# Design review: a nanobody against a HicA family toxin

The target was a bacterial HicA family toxin from a type II toxin-antitoxin system, and the binder was a 121-residue nanobody.

Target sequence: MGKFENLLDKILRGLADNNIDFQELCRLLVRFGFDERIKGSHHIFSKEGVEEIINLQSASAGKAKGYQVKQVRSIILKYRLLSPKENE

Starting nanobody: ELQLVESGGGLVQAGGSLTVSCAASGSTDNIENMGWSRQAPGKERELVAEISADGDTDYADTVKGRFTISRDNAKNTLYLQMNSLKPEDTAMYYCAAWVQNYAVRDVDEYWGQGTQVTVSG

Predicted starting complex, target first:
Amino acid sequence: MGKFENLLDKILRGLADNNIDFQELCRLLVRFGFDERIKGSHHIFSKEGVEEIINLQSASAGKAKGYQVKQVRSIILKYRLLSPKENE
Amino acid sequence: ELQLVESGGGLVQAGGSLTVSCAASGSTDNIENMGWSRQAPGKERELVAEISADGDTDYADTVKGRFTISRDNAKNTLYLQMNSLKPEDTAMYYCAAWVQNYAVRDVDEYWGQGTQVTVSG
Repeated sequence: MGKFENLLDKILRGLADNNIDFQELCRLLVRFGFDERIKGSHHIFSKEGVEEIINLQSASAGKAKGYQVKQVRSIILKYRLLSPKENE
Repeated sequence: ELQLVESGGGLVQAGGSLTVSCAASGSTDNIENMGWSRQAPGKERELVAEISADGDTDYADTVKGRFTISRDNAKNTLYLQMNSLKPEDTAMYYCAAWVQNYAVRDVDEYWGQGTQVTVSG
């Protein structure tokens, strides 16, 4: 199982939301086709067909914020982003 | 336009408690999350606590267990209850809000003017 699939599984299980690497979360969203804009310390993600705009900011030690991981999980499930593009 | 106004700052002795408030007015419908940042003299601004529209919270390690963020969506008011205060908590405390801007698929950031918290002893 690759790094991306391991991270996705970790997010979907919801048992380690305070231990998700921020940069890896950002890369996961880009792999799902989100456009990333960096605005100060905020990383803003949007994707055609996804109503929500994702606004991430790293917590201490380079980790993502637990509540933002929860938000990303909800969007992954709502839009069925469980299978990224085949050439990923 | 969103406006944020902080209140409740003051002088408190170490070990004491203080609650600061932030009233949001204007275009409040698309607020995604709100938070408190602080800036001590000669230091960079530090995000202290954050709360989402759904009530999920996040805290800086330096304040976990001592500070509680809460939000009254009906009154559009954000609170920070600060207990077990230390001299290191002395700072200007700023309210922040992040608002969804669907027209340009972006997030707008708003800040208040700040309220001073001084912890002596």

The site on the target comprised strand residues R37, K39, H42, I44, S46, N55 and Q57, loop residues K47, E48, E51, I53, A59, S60 and K65, and helical residues Y67, Q68 and Q71. Numbering is sequential along each chain and follows no antibody scheme.

All structures and outcomes came from computation, not from experiment. Each step changed the incumbent, the best design so far, and was compared with it.

## Step 1: E50T

The E50T mutation was predicted to compromise affinity and was dropped. In CDR2, E50 had formed a salt bridge with target K65 while hydrogen-bonding to and packing against target Y67. Threonine, shorter and uncharged, probably could not replace these interactions, though the variant gave no reliable bound structure to inspect.

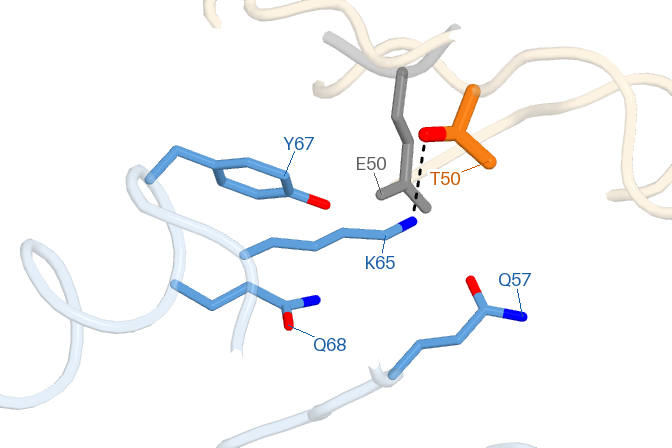
E50T, with the old side chain in gray, the new one in orange, and target Q57, K65, Y67 and Q68 in blue. In every panel, a dashed line is a polar contact in that particular model; the discussion ignores those that don't recur across predictions.

## Step 2: E32Q

E32Q amounted to a predicted upgrade to binding and was carried forward. The CDR1 glutamate had only grazed target I53, N55 and Q71, whereas glutamine hydrogen-bonded to N55 and the backbone of I53. An amide can donate hydrogen bonds where a carboxylate cannot, which plausibly explained the gain. Binder E50 also picked up packing against target K65.

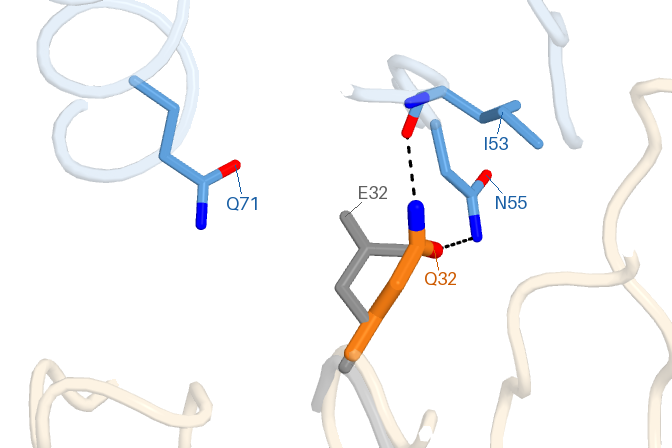
E32Q beside target I53, N55 and Q71.

## Step 3: D106I

Predicted binding with D106I was far worse than the incumbent's, so aspartate stayed. D106, in CDR3, had rested against target K39 and formed a salt bridge with it. The variant could not be placed on the target with confidence, perhaps because a hydrophobic side chain offered this basic patch no countercharge.

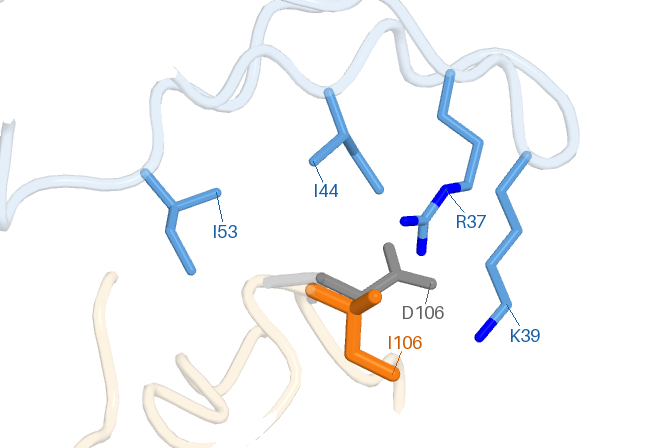
D106I with target R37, K39, I44 and I53.

## Step 4: Q32V

Modeling suggested that Q32V greatly loosened binding, and it was rejected. No dependable complex emerged. Valine's short, nonpolar side chain cannot make the hydrogen bonds that Q32 had made to target I53 and N55, so the result supported the inference that those bonds mattered.

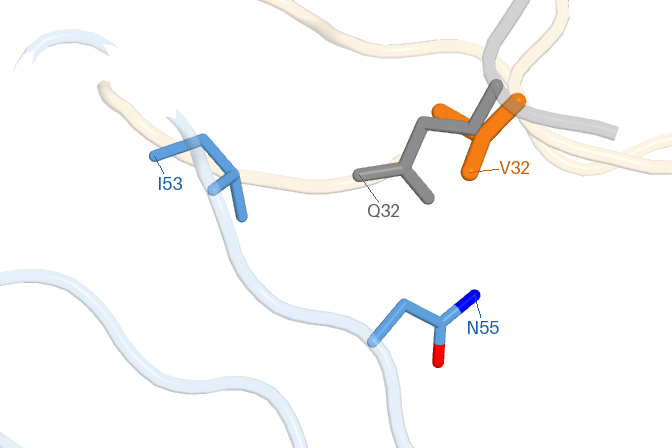
Q32V next to target I53 and N55.

## Step 5: V104A

The V104A mutation was predicted to spare affinity, and the incumbent stood. V104 in CDR3 had just brushed target R37, and alanine made no lasting contact, so there was apparently little to lose.

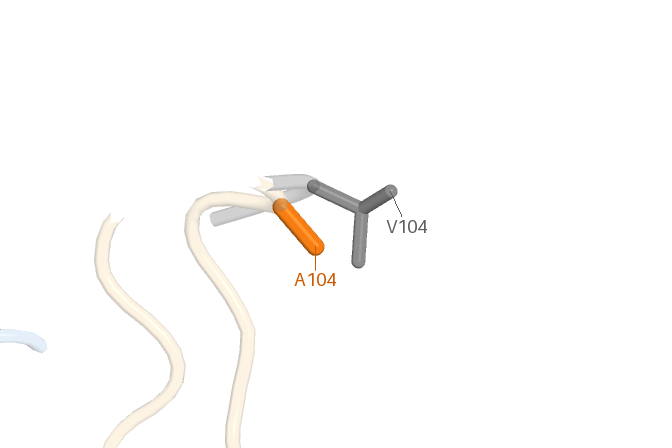
V104A, with no target residue near enough to be drawn.

## Step 6: Q100N

Q100N counted as a computed upgrade to binding and was kept. The CDR3 glutamine had packed against target I53 and hydrogen-bonded to its backbone, while the shorter asparagine hardly reached it. That local loss did not explain the improvement. Binder D106 gained packing against target R37, so the loop may have settled more favorably as a whole.

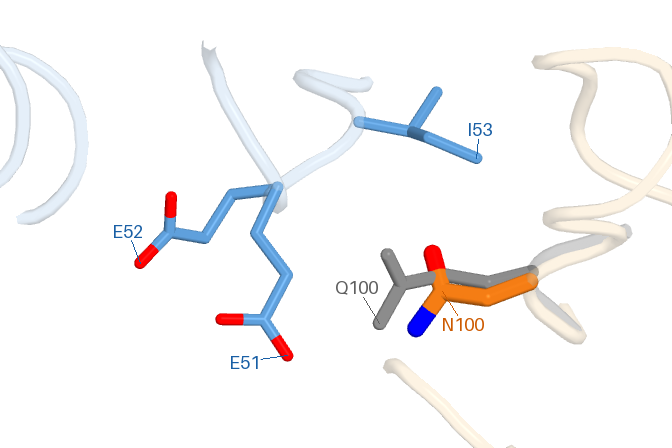
Q100N near target E51, E52 and I53.

## Step 7: D56G

Expected binding with D56G was better than the incumbent's, and the change was adopted. In CDR2, D56 had leaned on target Y67 and formed a salt bridge with target K70; glycine retained only a glancing contact with Y67. Elsewhere, binder R105 gained a salt bridge with target E48. Glycine's backbone freedom may have helped CDR2 fit, but the contacts left the cause uncertain.

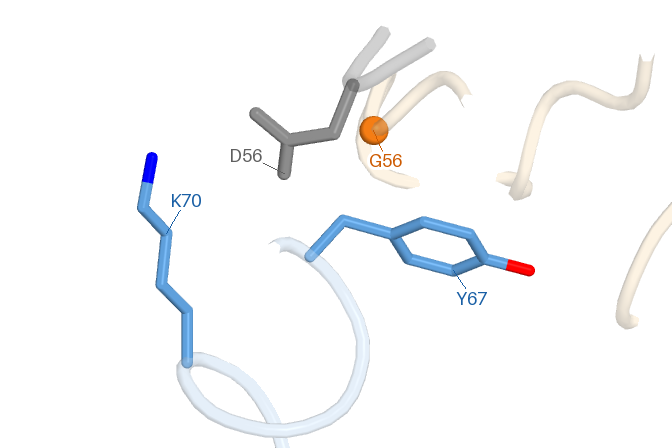
D56G with target Y67 and K70.

## Step 8: G56M+R105Q

The modeled complex suggested that G56M+R105Q loosened binding, and neither change was kept. Methionine restored packing on target Y67. In CDR3, Q105 still lay against target S46 but lacked arginine's packing and salt bridge with target E48. Binder N33 also lost its hydrogen bond to target Y67, while binder Q32 gained packing on target N55. The decline could not be assigned to either change alone.

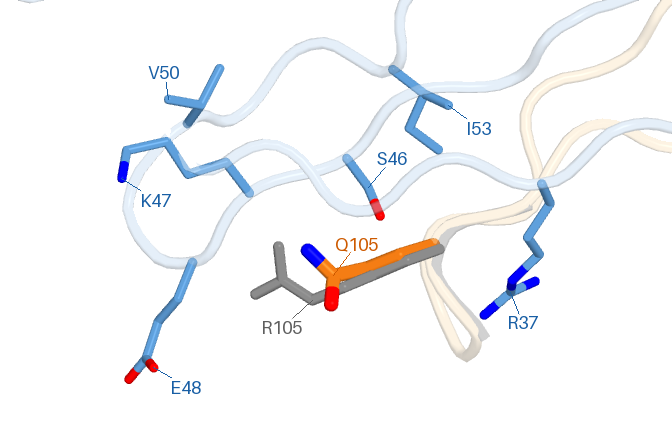
R105Q among target R37, S46, K47, E48, V50 and I53.

## Step 9: E50L

The E50L mutation was predicted to compromise affinity severely and was discarded. Leucine still packed against target K65 and Y67, but without glutamate's salt bridge or hydrogen bond. Binder D58 formed a salt bridge with K65 instead, while binder N33 lost its hydrogen bond to Y67 and binder R105 its salt bridge to target E48. Taken with E50T, this implied that the position needed glutamate's polar interactions as well as packing.

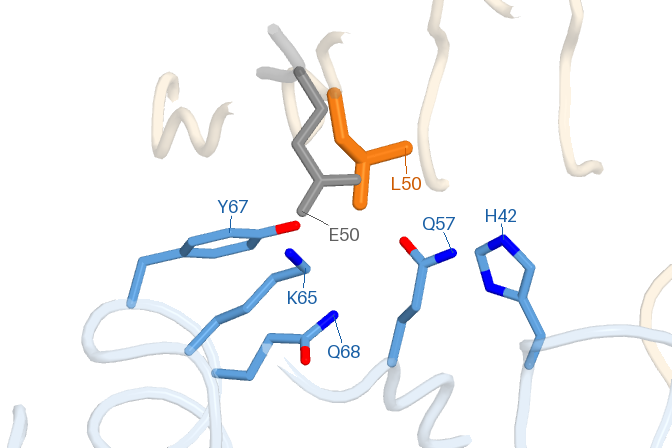
E50L amid target H42, Q57, K65, Y67 and Q68.

## Step 10: R105K

R105K was a neutral change for predicted binding, and arginine remained. Lysine preserved the positive charge and the packing on target S46 but gave up the contacts with target E48. The E48 salt bridge therefore looked dispensable, making it a doubtful explanation for steps 7 and 8.

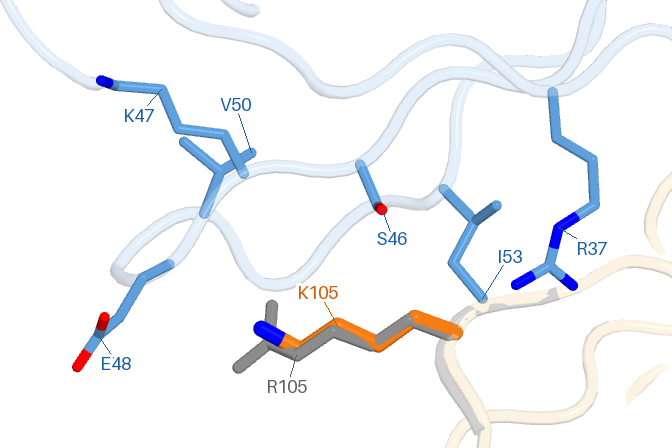
R105K among target R37, S46, K47, E48, V50 and I53.

## Step 11: N33L+D58Y

Computed binding with N33L+D58Y was better than the incumbent's, and both changes went forward. In CDR1, leucine exchanged asparagine's hydrogen bond to target Y67 for faint contacts with target H42, N55 and Y67. In CDR2, tyrosine kept aspartate's packing on target K65 and Y67 and extended it to A59. Binder R105 lost its salt bridge to target E48. The broader aromatic surface may have helped, but neither change was tested alone.

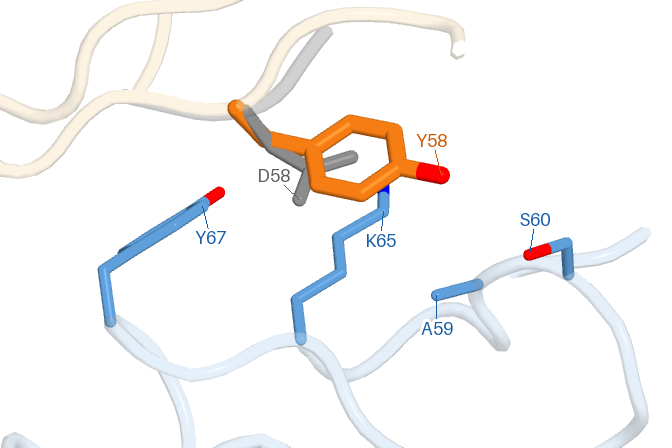
D58Y with target A59, S60, K65 and Y67.

## Step 12: Y58F

The modeled complex suggested that Y58F left binding about the same, so tyrosine stayed. Phenylalanine covered the same target residues, A59, K65 and Y67, implying that the ring supplied the contact and the hydroxyl added little.

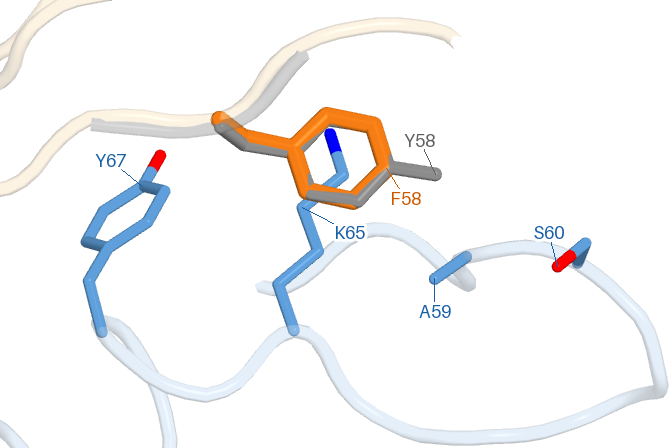
Y58F with target A59, S60, K65 and Y67.

## Step 13: D54T+N100W

The D54T+N100W pair was predicted to reduce affinity sharply and was dropped. D54 in CDR2 had hydrogen-bonded to target Q71, and N100 had lightly touched target I53. Threonine may have broken that bond, or tryptophan may have crowded CDR3 against the target. With no trustworthy bound structure and both changes made together, the cause stayed unresolved.

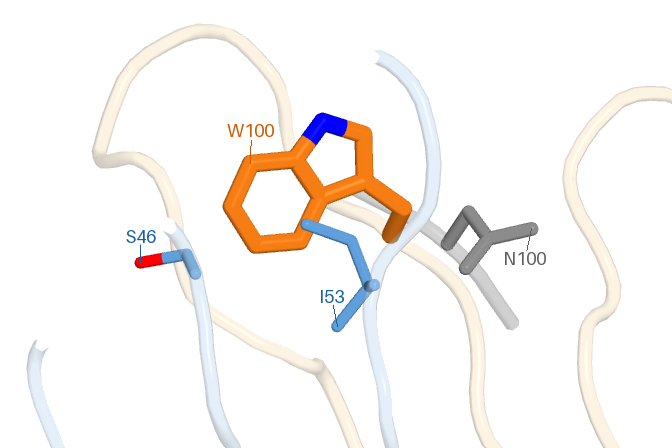
N100W near target S46 and I53.

## Step 14: T57Y

T57Y came out as a neutral change for modeled binding and was not retained. Threonine and tyrosine at this CDR2 position both merely skimmed target Y67, so the larger side chain seemed to add no useful interface.

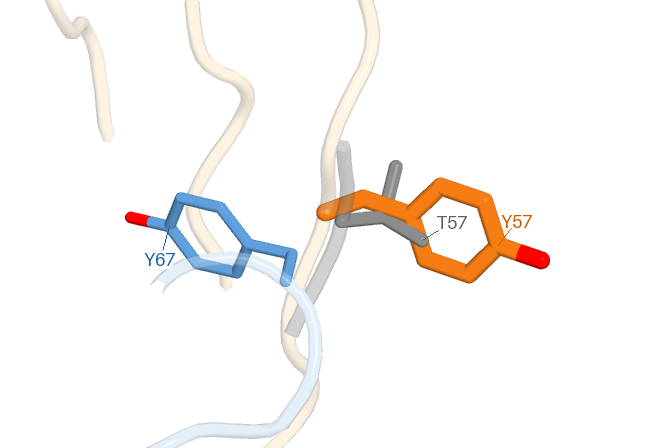
T57Y beside target Y67.

## Step 15: D29S+T57L

Predicted binding with D29S+T57L was about equal to that of the incumbent, which stayed in place. Neither aspartate nor serine at CDR1 position 29 held a steady contact with the target. Leucine at 57, like threonine and tyrosine, made only marginal contact with target Y67.

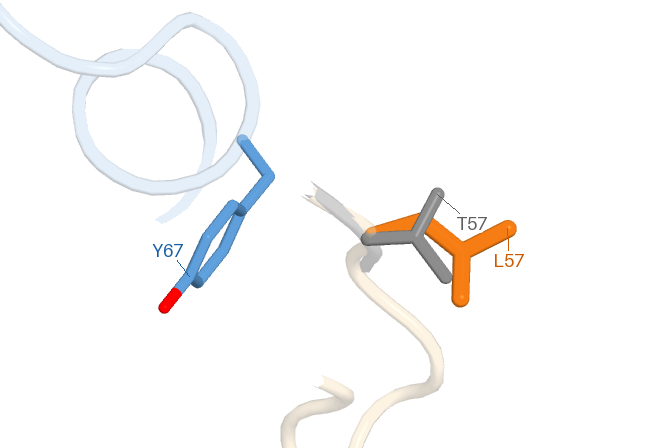
T57L beside target Y67.

## Step 16: V107I

The modeled complex suggested that V107I did not appreciably change binding, and valine remained. Both residues packed against target I44 and I53 and hydrogen-bonded to target K39 through the CDR3 backbone. The extra carbon appeared to fit without adding anything.

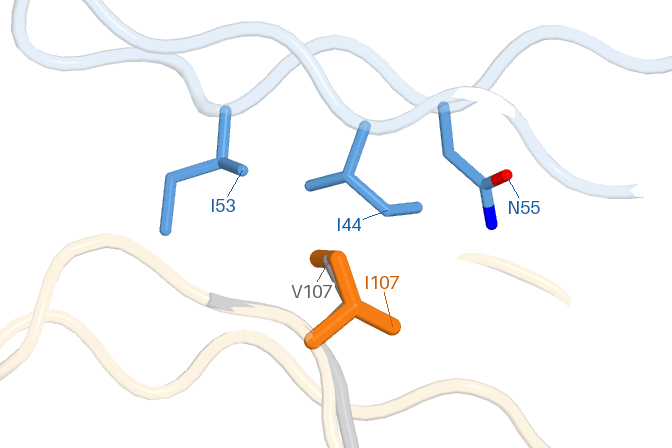
V107I with target I44, I53 and N55.

## The final design

The best design carried E32Q+N33L+D56G+D58Y+Q100N. It was predicted to bind far better than the start, and its interface was modeled with confidence.

Final nanobody: ELQLVESGGGLVQAGGSLTVSCAASGSTDNIQLMGWSRQAPGKERELVAEISADGGTYYADTVKGRFTISRDNAKNTLYLQMNSLKPEDTAMYYCAAWVNNYAVRDVDEYWGQGTQVTVSG

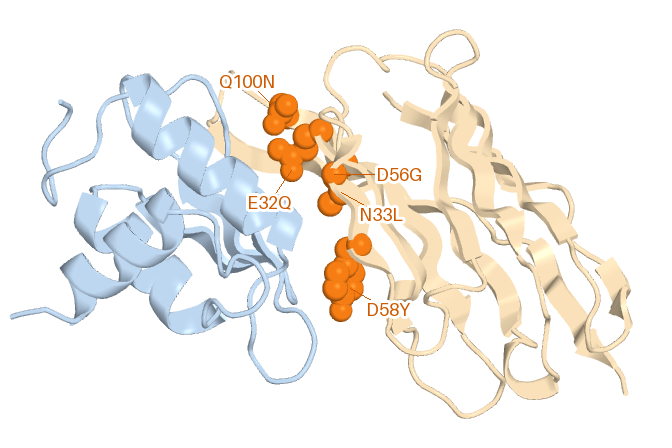
The whole final complex, with the target in pale blue, the binder in pale orange, and side chains that differ from the start as orange spheres.

## What this target wants from a binder

Around target K65 and Y67, the predictions favored glutamate at binder position 50, combining charge, hydrogen bonding and packing. They also favored an aromatic ring at 58 together with leucine at 33, with tyrosine and phenylalanine serving about equally. Binder S52 added packing on Y67 and binder D54 hydrogen-bonded to target Q71, though neither was tested on its own.

At target I53 and N55, the preferred partner was a hydrogen-bonding glutamine at binder position 32. The basic patch of target R37 and K39 favored aspartate at 106, followed by valine or isoleucine at 107 to cover target I44 and I53. Binder W98 and Y102 lay against target H42 and I53, respectively, but were never varied.

Smaller residues fared best at binder positions 56 and 100, namely glycine and asparagine, while bulky ones there appeared only in pairs predicted to bind worse. Positions 29, 57 and 104 tolerated the changes tried, and 105 accepted either arginine or lysine. The clearest thing to avoid was a hydrophobic replacement for binder Q32, E50 or D106, each of which carried a large predicted cost.